User: What is the target?

Model: It is a SnoaL-like domain-containing protein from Lentilactobacillus, possibly just one domain of it. The site is a mostly helical surface with adjoining loops, and the binder is a nanobody.

User: Here are the sequences, each numbered sequentially rather than by an antibody scheme.

Target: MSEKEQTINQYFQLSDQASKSQAALHSIIELFADDAEIFGATGETCAGTKAITNFFTDFFNRNVKLKHLCHVFMADNHYKAEWAVSGQKKTGDLFALHGYDTYEFDSTNHIKYLKVTIAN

Starting nanobody: QVQLQESGGGLVQPGGSLRLSCTASESKYIIDTMGWYRQISGKERELVARIGILLGEPDYSDSVKGRFTITRDNTKNTVYLQMNSLKRGDTAVYYCNAILIRRSKEEDIWGQGTQVTVSS

Model: Every structure and binding effect here is a model's prediction, not an experimental finding. Each variant edits the incumbent, the best nanobody so far, and is compared with it.

User: How's binding affected by Ile30 to Val in CDR1, Gly52 to Leu in CDR2 and Arg103 to Tyr in CDR3?

Model: Positively, the predictions say, so this becomes the incumbent. Tyr103 trades salt bridges with target Glu30 and Asp34 for packing against Glu30 and His110 and a hydrogen bond to the Phe32 backbone. Leu52 rests on target Gln22, while Val30 keeps target His26 but releases Ile29. The binder's Ile53 loosens as its Leu54 gains target His26, Ile29 and Asn61. Better packing may explain the gain, but no edit can be credited alone.

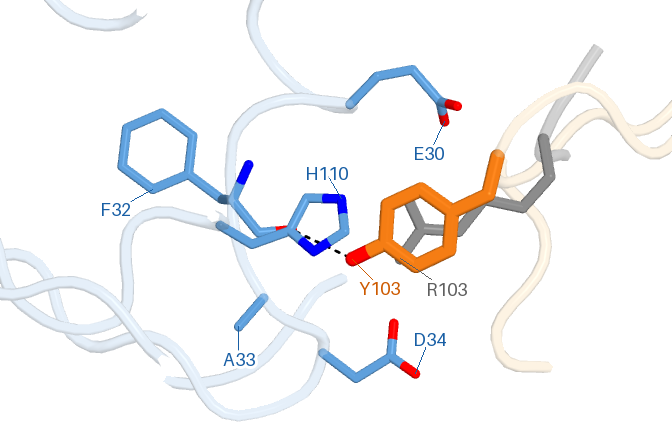
Arg103 to Tyr by target Glu30, Phe32, Asp34 and His110, with the old side chain gray, the new orange and target residues blue. These views use one predicted model apiece and draw its polar contacts as dashes; the discussion ignores those that don't recur across predictions.

User: Explain what Val30 to Ile, with Arg102 to Lys and Ser104 to Gly in CDR3, does.

Model: It greatly impairs predicted binding, leaving no reliable pose. The incumbent's Arg102 forms salt bridges with target Glu30 and Asp34 and hydrogen bonds to Thr49 and the Ile29 and Phe32 backbones. Lysine probably cannot span that network, though the other edits may contribute.

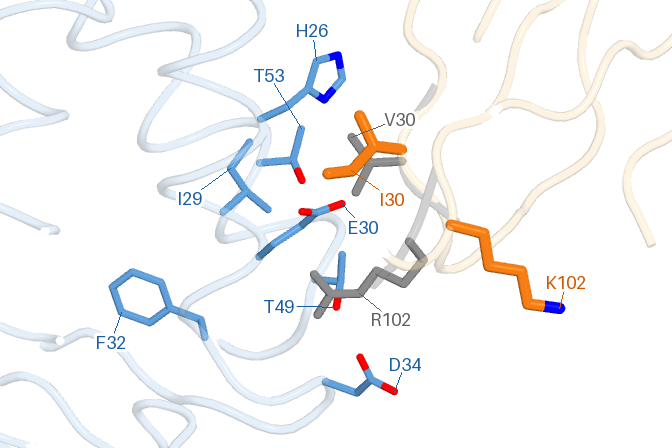
Arg102 to Lys and Val30 to Ile near target His26, Glu30 and Asp34.

User: Assume Arg102 to Lys and Tyr103 to Arg are introduced. Is binding predicted to drop?

Model: Yes, it's predicted to drop. Lys102 keeps only the salt bridge with target Asp34. Arg103 regains its bridges to target Glu30 and Asp34 without compensating, which suggests that positive charge alone is not enough.

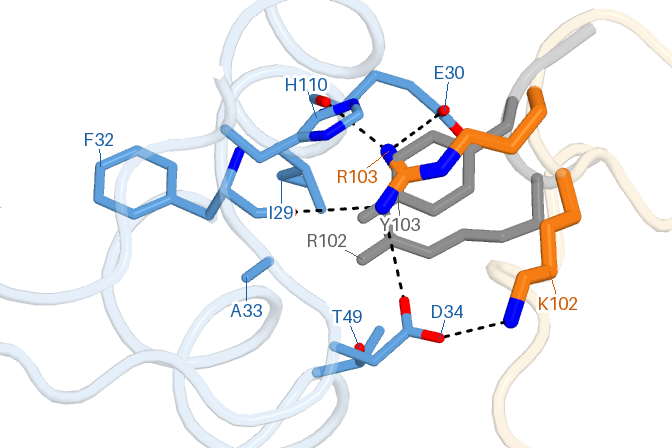
Tyr103 to Arg and Arg102 to Lys near target Glu30, Phe32 and Asp34.

User: True or false: Lys28 to Arg in CDR1, Ile53 to Leu and Tyr103 to Lys together change binding very little.

Model: False; predicted binding deteriorates sharply. Arg28 gains a salt bridge with target Asp34, and Leu53 reaches target Leu25, Thr57 and Asn61. But Lys103 retains only its backbone hydrogen bond to target Glu30, and the binder's Leu54 leaves target His26 and Ile29. Those losses apparently outweigh the gains.

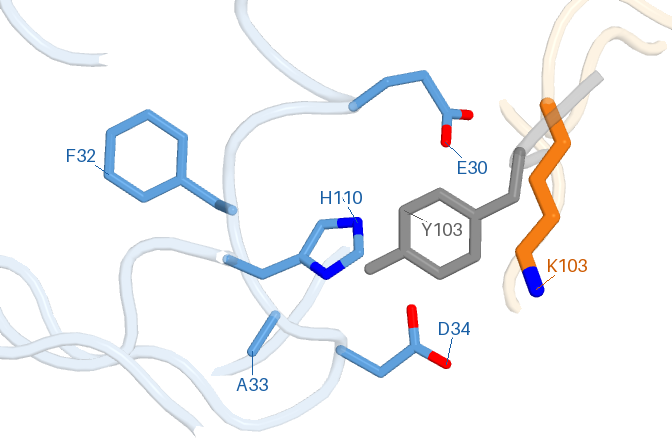
Tyr103 to Lys beside target Glu30, Phe32 and His110.

User: How's binding affected by Leu55 to Tyr in CDR2?

Model: Very negatively in the model, which cannot place the binder with confidence. Leu55 nestles against target Ser19 through Gln22 and Leu25, where a rigid aromatic ring may not fit.

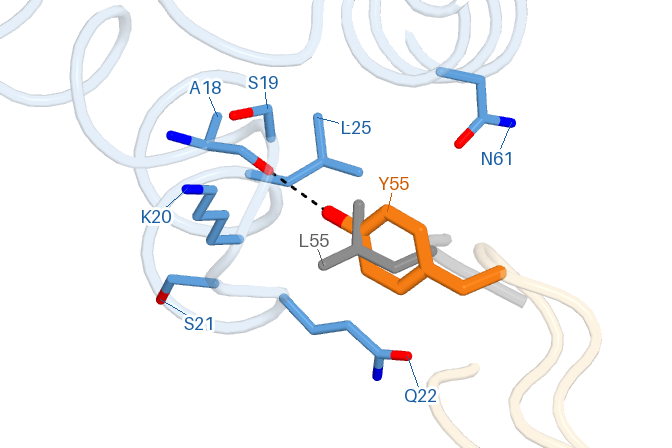
Leu55 to Tyr beside target Ser19, Lys20, Ser21 and Gln22.

User: Explain what Thr33 to Ile in CDR1 does.

Model: It strongly impairs computed binding. Either residue only grazes target Gln22. The binder's Asp32 loses its hydrogen bond to target His26 and its Leu55 leaves target Ser19, but these small shifts don't explain so large a fall.

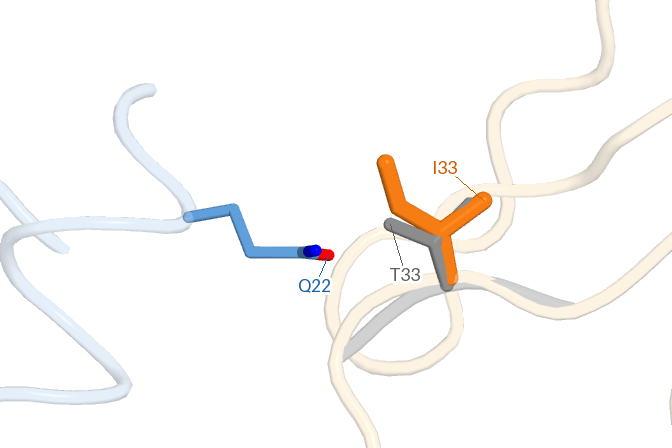
Thr33 to Ile near target Gln22.

User: Assume Glu26 to Trp and Asp32 to Ala, both in CDR1. Does binding drop?

Model: Yes, it's predicted to drop steeply, with no trustworthy pose. The binder's Glu26 only brushes target Lys50, whereas its Asp32 hydrogen-bonds to target Gln22 and His26 and packs against the latter. Alanine may be too small for that packing, or tryptophan too bulky for its spot.

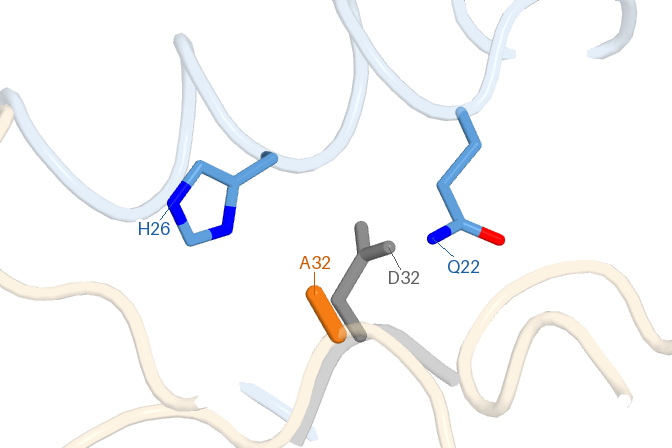
Asp32 to Ala beside target Gln22 and His26.

User: True or false: Leu54 to Tyr with Arg102 to Gly changes binding very little.

Model: False; modelled binding deteriorates badly, and the pose becomes uncertain. Leu54 packs against target Gln22, Leu25, His26 and Ile29, where tyrosine could crowd. Glycine has no side chain to sustain Arg102's polar network. Either edit could be responsible.

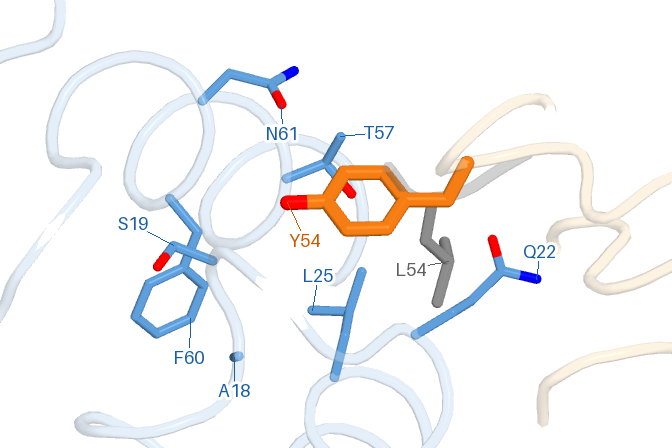
Leu54 to Tyr near target Gln22, Leu25, Thr57 and Asn61.

User: How's binding affected by Leu52 to Gln?

Model: Very negatively, as predicted, without a dependable pose. Leu52 lies against target Gln22, and a polar amide may be a poor substitute for that nonpolar packing.

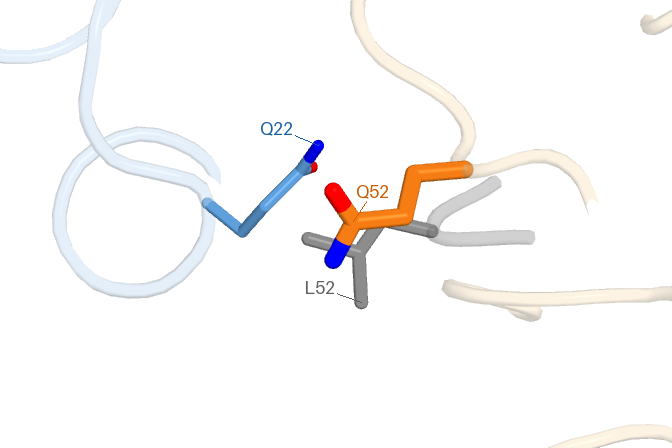
Leu52 to Gln beside target Gln22.

User: Explain what Asp32 to Leu, Ile53 to Phe and Tyr103 to Glu do together.

Model: They severely impair predicted binding, and no convincing pose emerges. Glu103 would put negative charge near target Glu30 and Asp34, so repulsion is plausible. But the binder also gives up Asp32's side-chain hydrogen bonds and adds bulk at 53, so blame is uncertain.

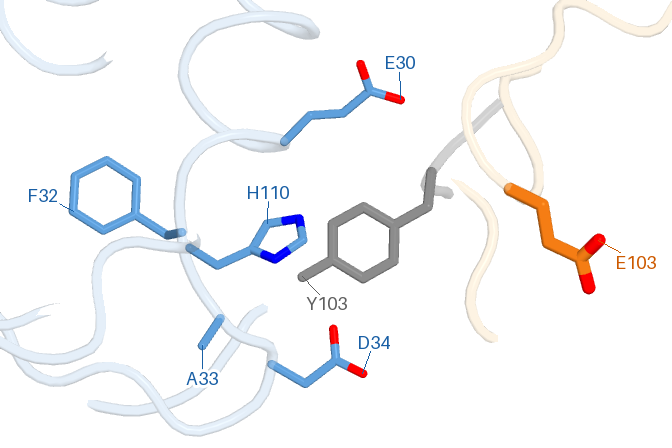
Tyr103 to Glu near target Glu30, Asp34 and His110.

User: Assume Asp32 to Leu alone. Is binding predicted to drop?

Model: No, it's predicted to rise, making this the incumbent. Leu32 keeps the backbone hydrogen bond to target Gln22 and the packing against His26, while the binder's Leu55 releases target Ser19 and Lys20. Aspartate's side-chain hydrogen bonds prove dispensable, perhaps because leucine covers the histidine without the cost of burying a charge.

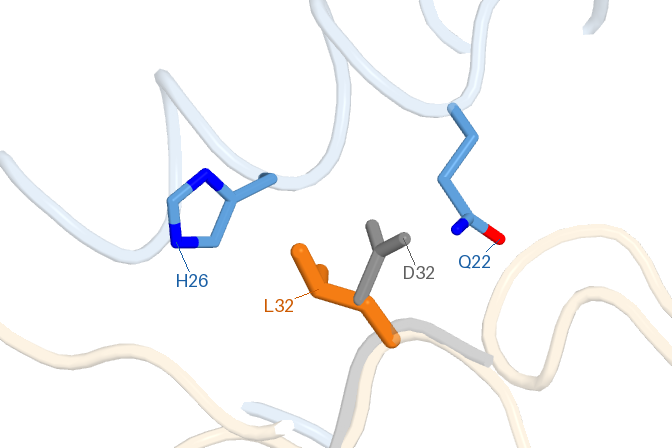
Asp32 to Leu beside target Gln22 and His26.

User: True or false: Val30 to His changes binding very little.

Model: False; computed binding deteriorates greatly, with no credible pose. Val30 packs against target His26, and a larger, polar ring probably suits that spot less than an aliphatic side chain does.

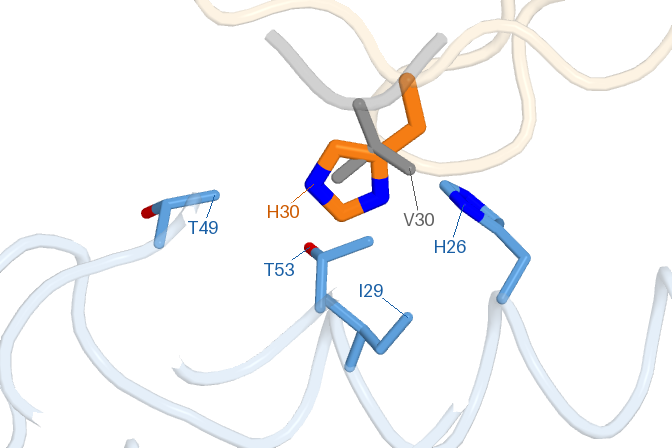
Val30 to His near target His26, Ile29, Thr49 and Thr53.

User: How's binding affected by Ile53 to Met and Ile101 to Ser in CDR3?

Model: Positively, by prediction, and both edits join the incumbent. Met53 only skims target Gln22, as isoleucine does. Ser101 gives up packing against target His26 and lies lightly by His26 and Glu30. The contacts don't explain this gain.

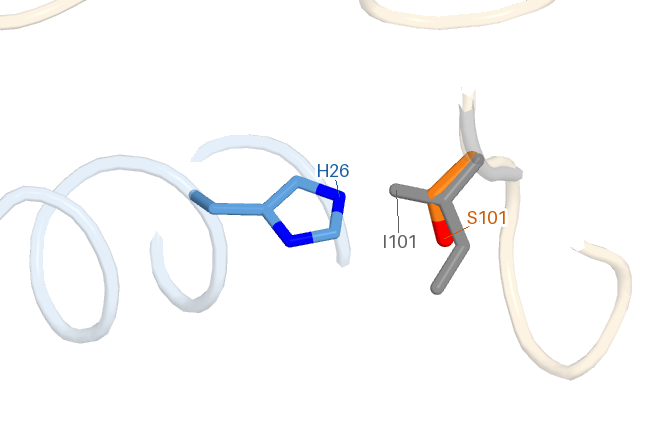
Ile101 to Ser near target His26.

User: Explain what Leu32 to Asp, Leu55 to Tyr and Arg102 to Lys do together.

Model: They heavily impair modelled binding and leave the pose unresolved. The binder reverses a favorable edit by target His26, repeats an unfavorable one by Ser21 and Gln22, and shortens its reach toward Glu30 and Asp34. All could contribute.

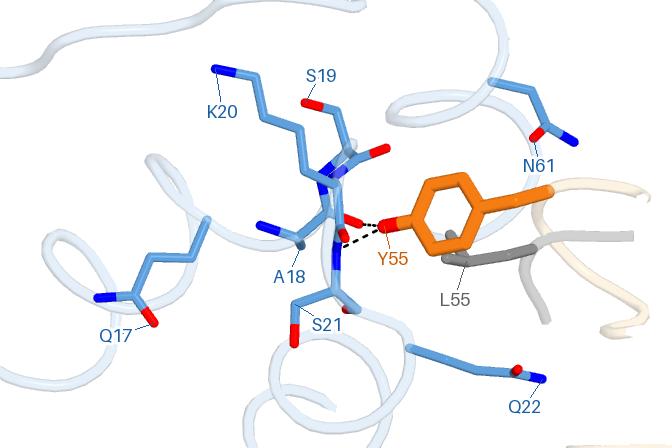
Leu55 to Tyr near target Ser19, Ser21 and Gln22.

User: Assume Met53 to Asn, Ser101 to Asn and Arg102 to Ile. Does binding drop?

Model: Yes, a large drop is predicted, with no reliable placement. Met53 and Ser101 have little target contact to lose. The likelier cause is Ile102, whose side chain offers target Glu30 and Asp34 neither charge nor hydrogen bonds.

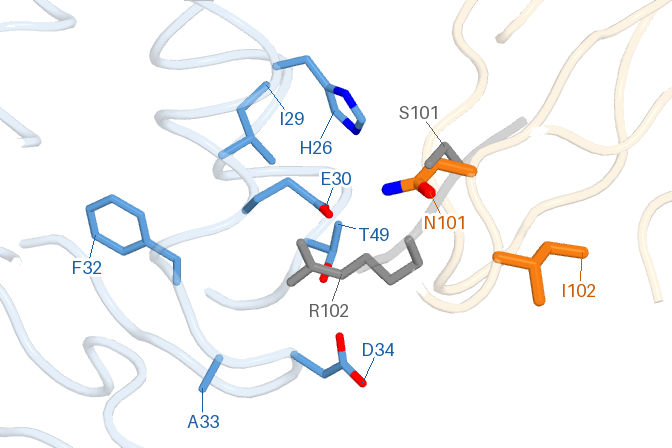
Arg102 to Ile and Ser101 to Asn, laid onto the incumbent's pose near target His26, Glu30 and Asp34.

User: True or false: Leu54 to Ala changes binding very little.

Model: False; predicted binding deteriorates substantially. Ala54 keeps the backbone hydrogen bonds to target Gln22 and Asn61 and packs against Gln22 and Leu25, but cannot reach His26 or Ile29. The binder's Leu55 also loses its hydrogen bond to target Gln22. Leucine's nonpolar reach seems important.

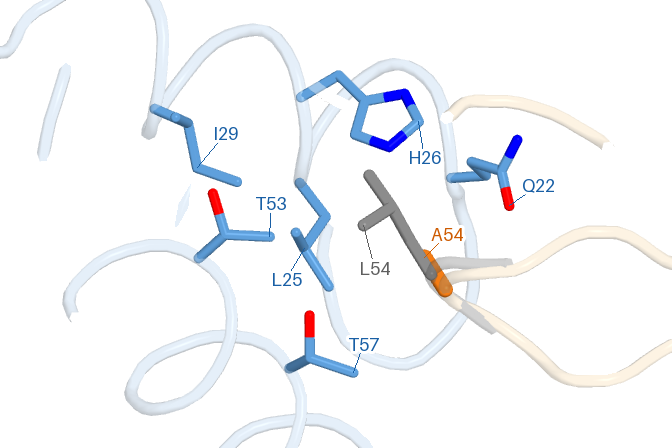
Leu54 to Ala among target Gln22, Leu25, His26 and Ile29.

User: How's binding affected by Val30 to Thr and Leu55 to Arg?

Model: Very negatively, according to the model. Thr30 still meets target His26, and Arg55 adds packing against target Lys20 and a hydrogen bond to the Ser19 backbone. However, the binder's framework Arg72 loses its bond to target Asn61, and its Arg102 loses the Ile29 backbone. The more polar pair may shift the fit.

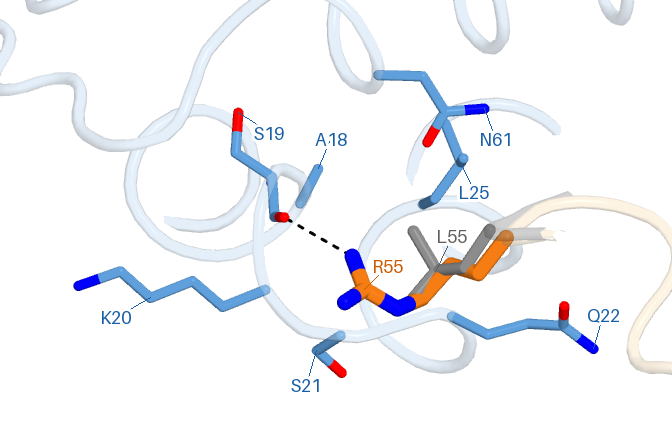
Leu55 to Arg beside target Ser19, Lys20, Ser21 and Gln22.

User: Explain what Leu32 to Phe and Tyr103 to Pro do.

Model: They sharply impair expected binding, and the pose is doubtful. Proline lacks both a backbone NH to offer target Glu30 and tyrosine's reach toward Phe32 and His110. The binder's new phenylalanine may also crowd target His26.

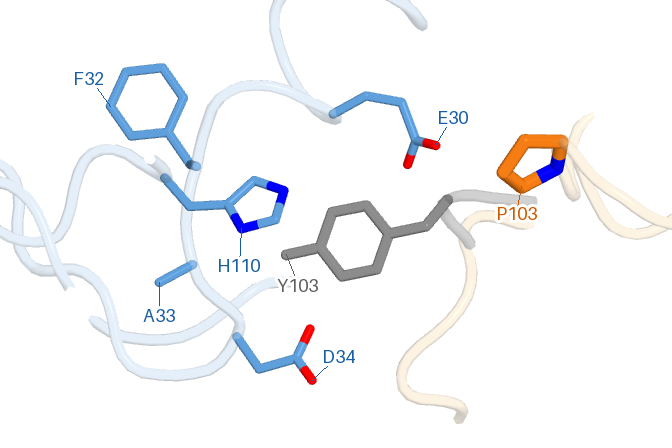
Tyr103 to Pro, laid onto the incumbent's pose near target Glu30, Phe32 and His110.

User: Which design is best overall?

Model: The one carrying Ile30 to Val, Asp32 to Leu, Gly52 to Leu, Ile53 to Met, Ile101 to Ser and Arg103 to Tyr. It is predicted to bind far better than the start, with a confidently modelled interface.

Final nanobody: QVQLQESGGGLVQPGGSLRLSCTASESKYVILTMGWYRQISGKERELVARILMLLGEPDYSDSVKGRFTITRDNTKNTVYLQMNSLKRGDTAVYYCNAILSRYSKEEDIWGQGTQVTVSS

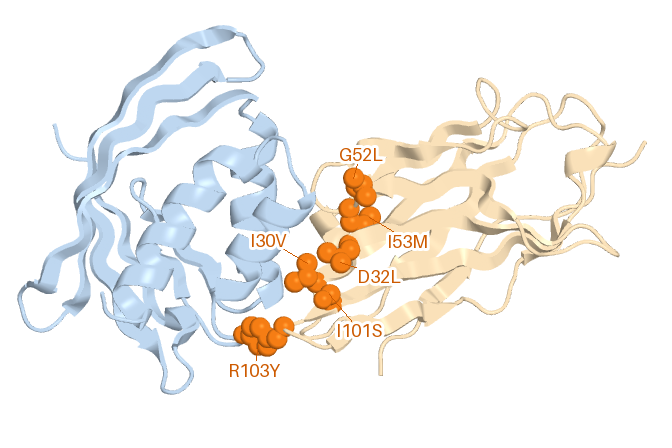
The final complex, with the target pale blue, the binder pale orange and side chains that differ from the start as orange spheres.

User: What does this target want from a binder?

Model: The predictions favor aliphatic side chains along the target's stretch from Ser21 to Ile29: binder Val30 and Leu32 against His26, Leu52 and Leu55 against Gln22, and Leu54 reaching across to Leu25 and Ile29. Binder backbone hydrogen bonds to target Gln22 and Asn61 accompany that packing.

Around target Glu30 and Asp34, they favor binder Arg102 for its charge and hydrogen bonds, beside Tyr103 for packing and bonding to the target's backbone, though neither is tested alone. The binder's Lys28 also pairs with target Asp34, and its framework contacts target Lys50 and Asn61.

As single binder edits, the predictions disfavor histidine at 30, isoleucine at 33, glutamine at 52, alanine at 54 and tyrosine at 55. Combinations that replace Arg102 or Tyr103 also fare worse, and extra salt bridges alone are no sign of stronger predicted binding.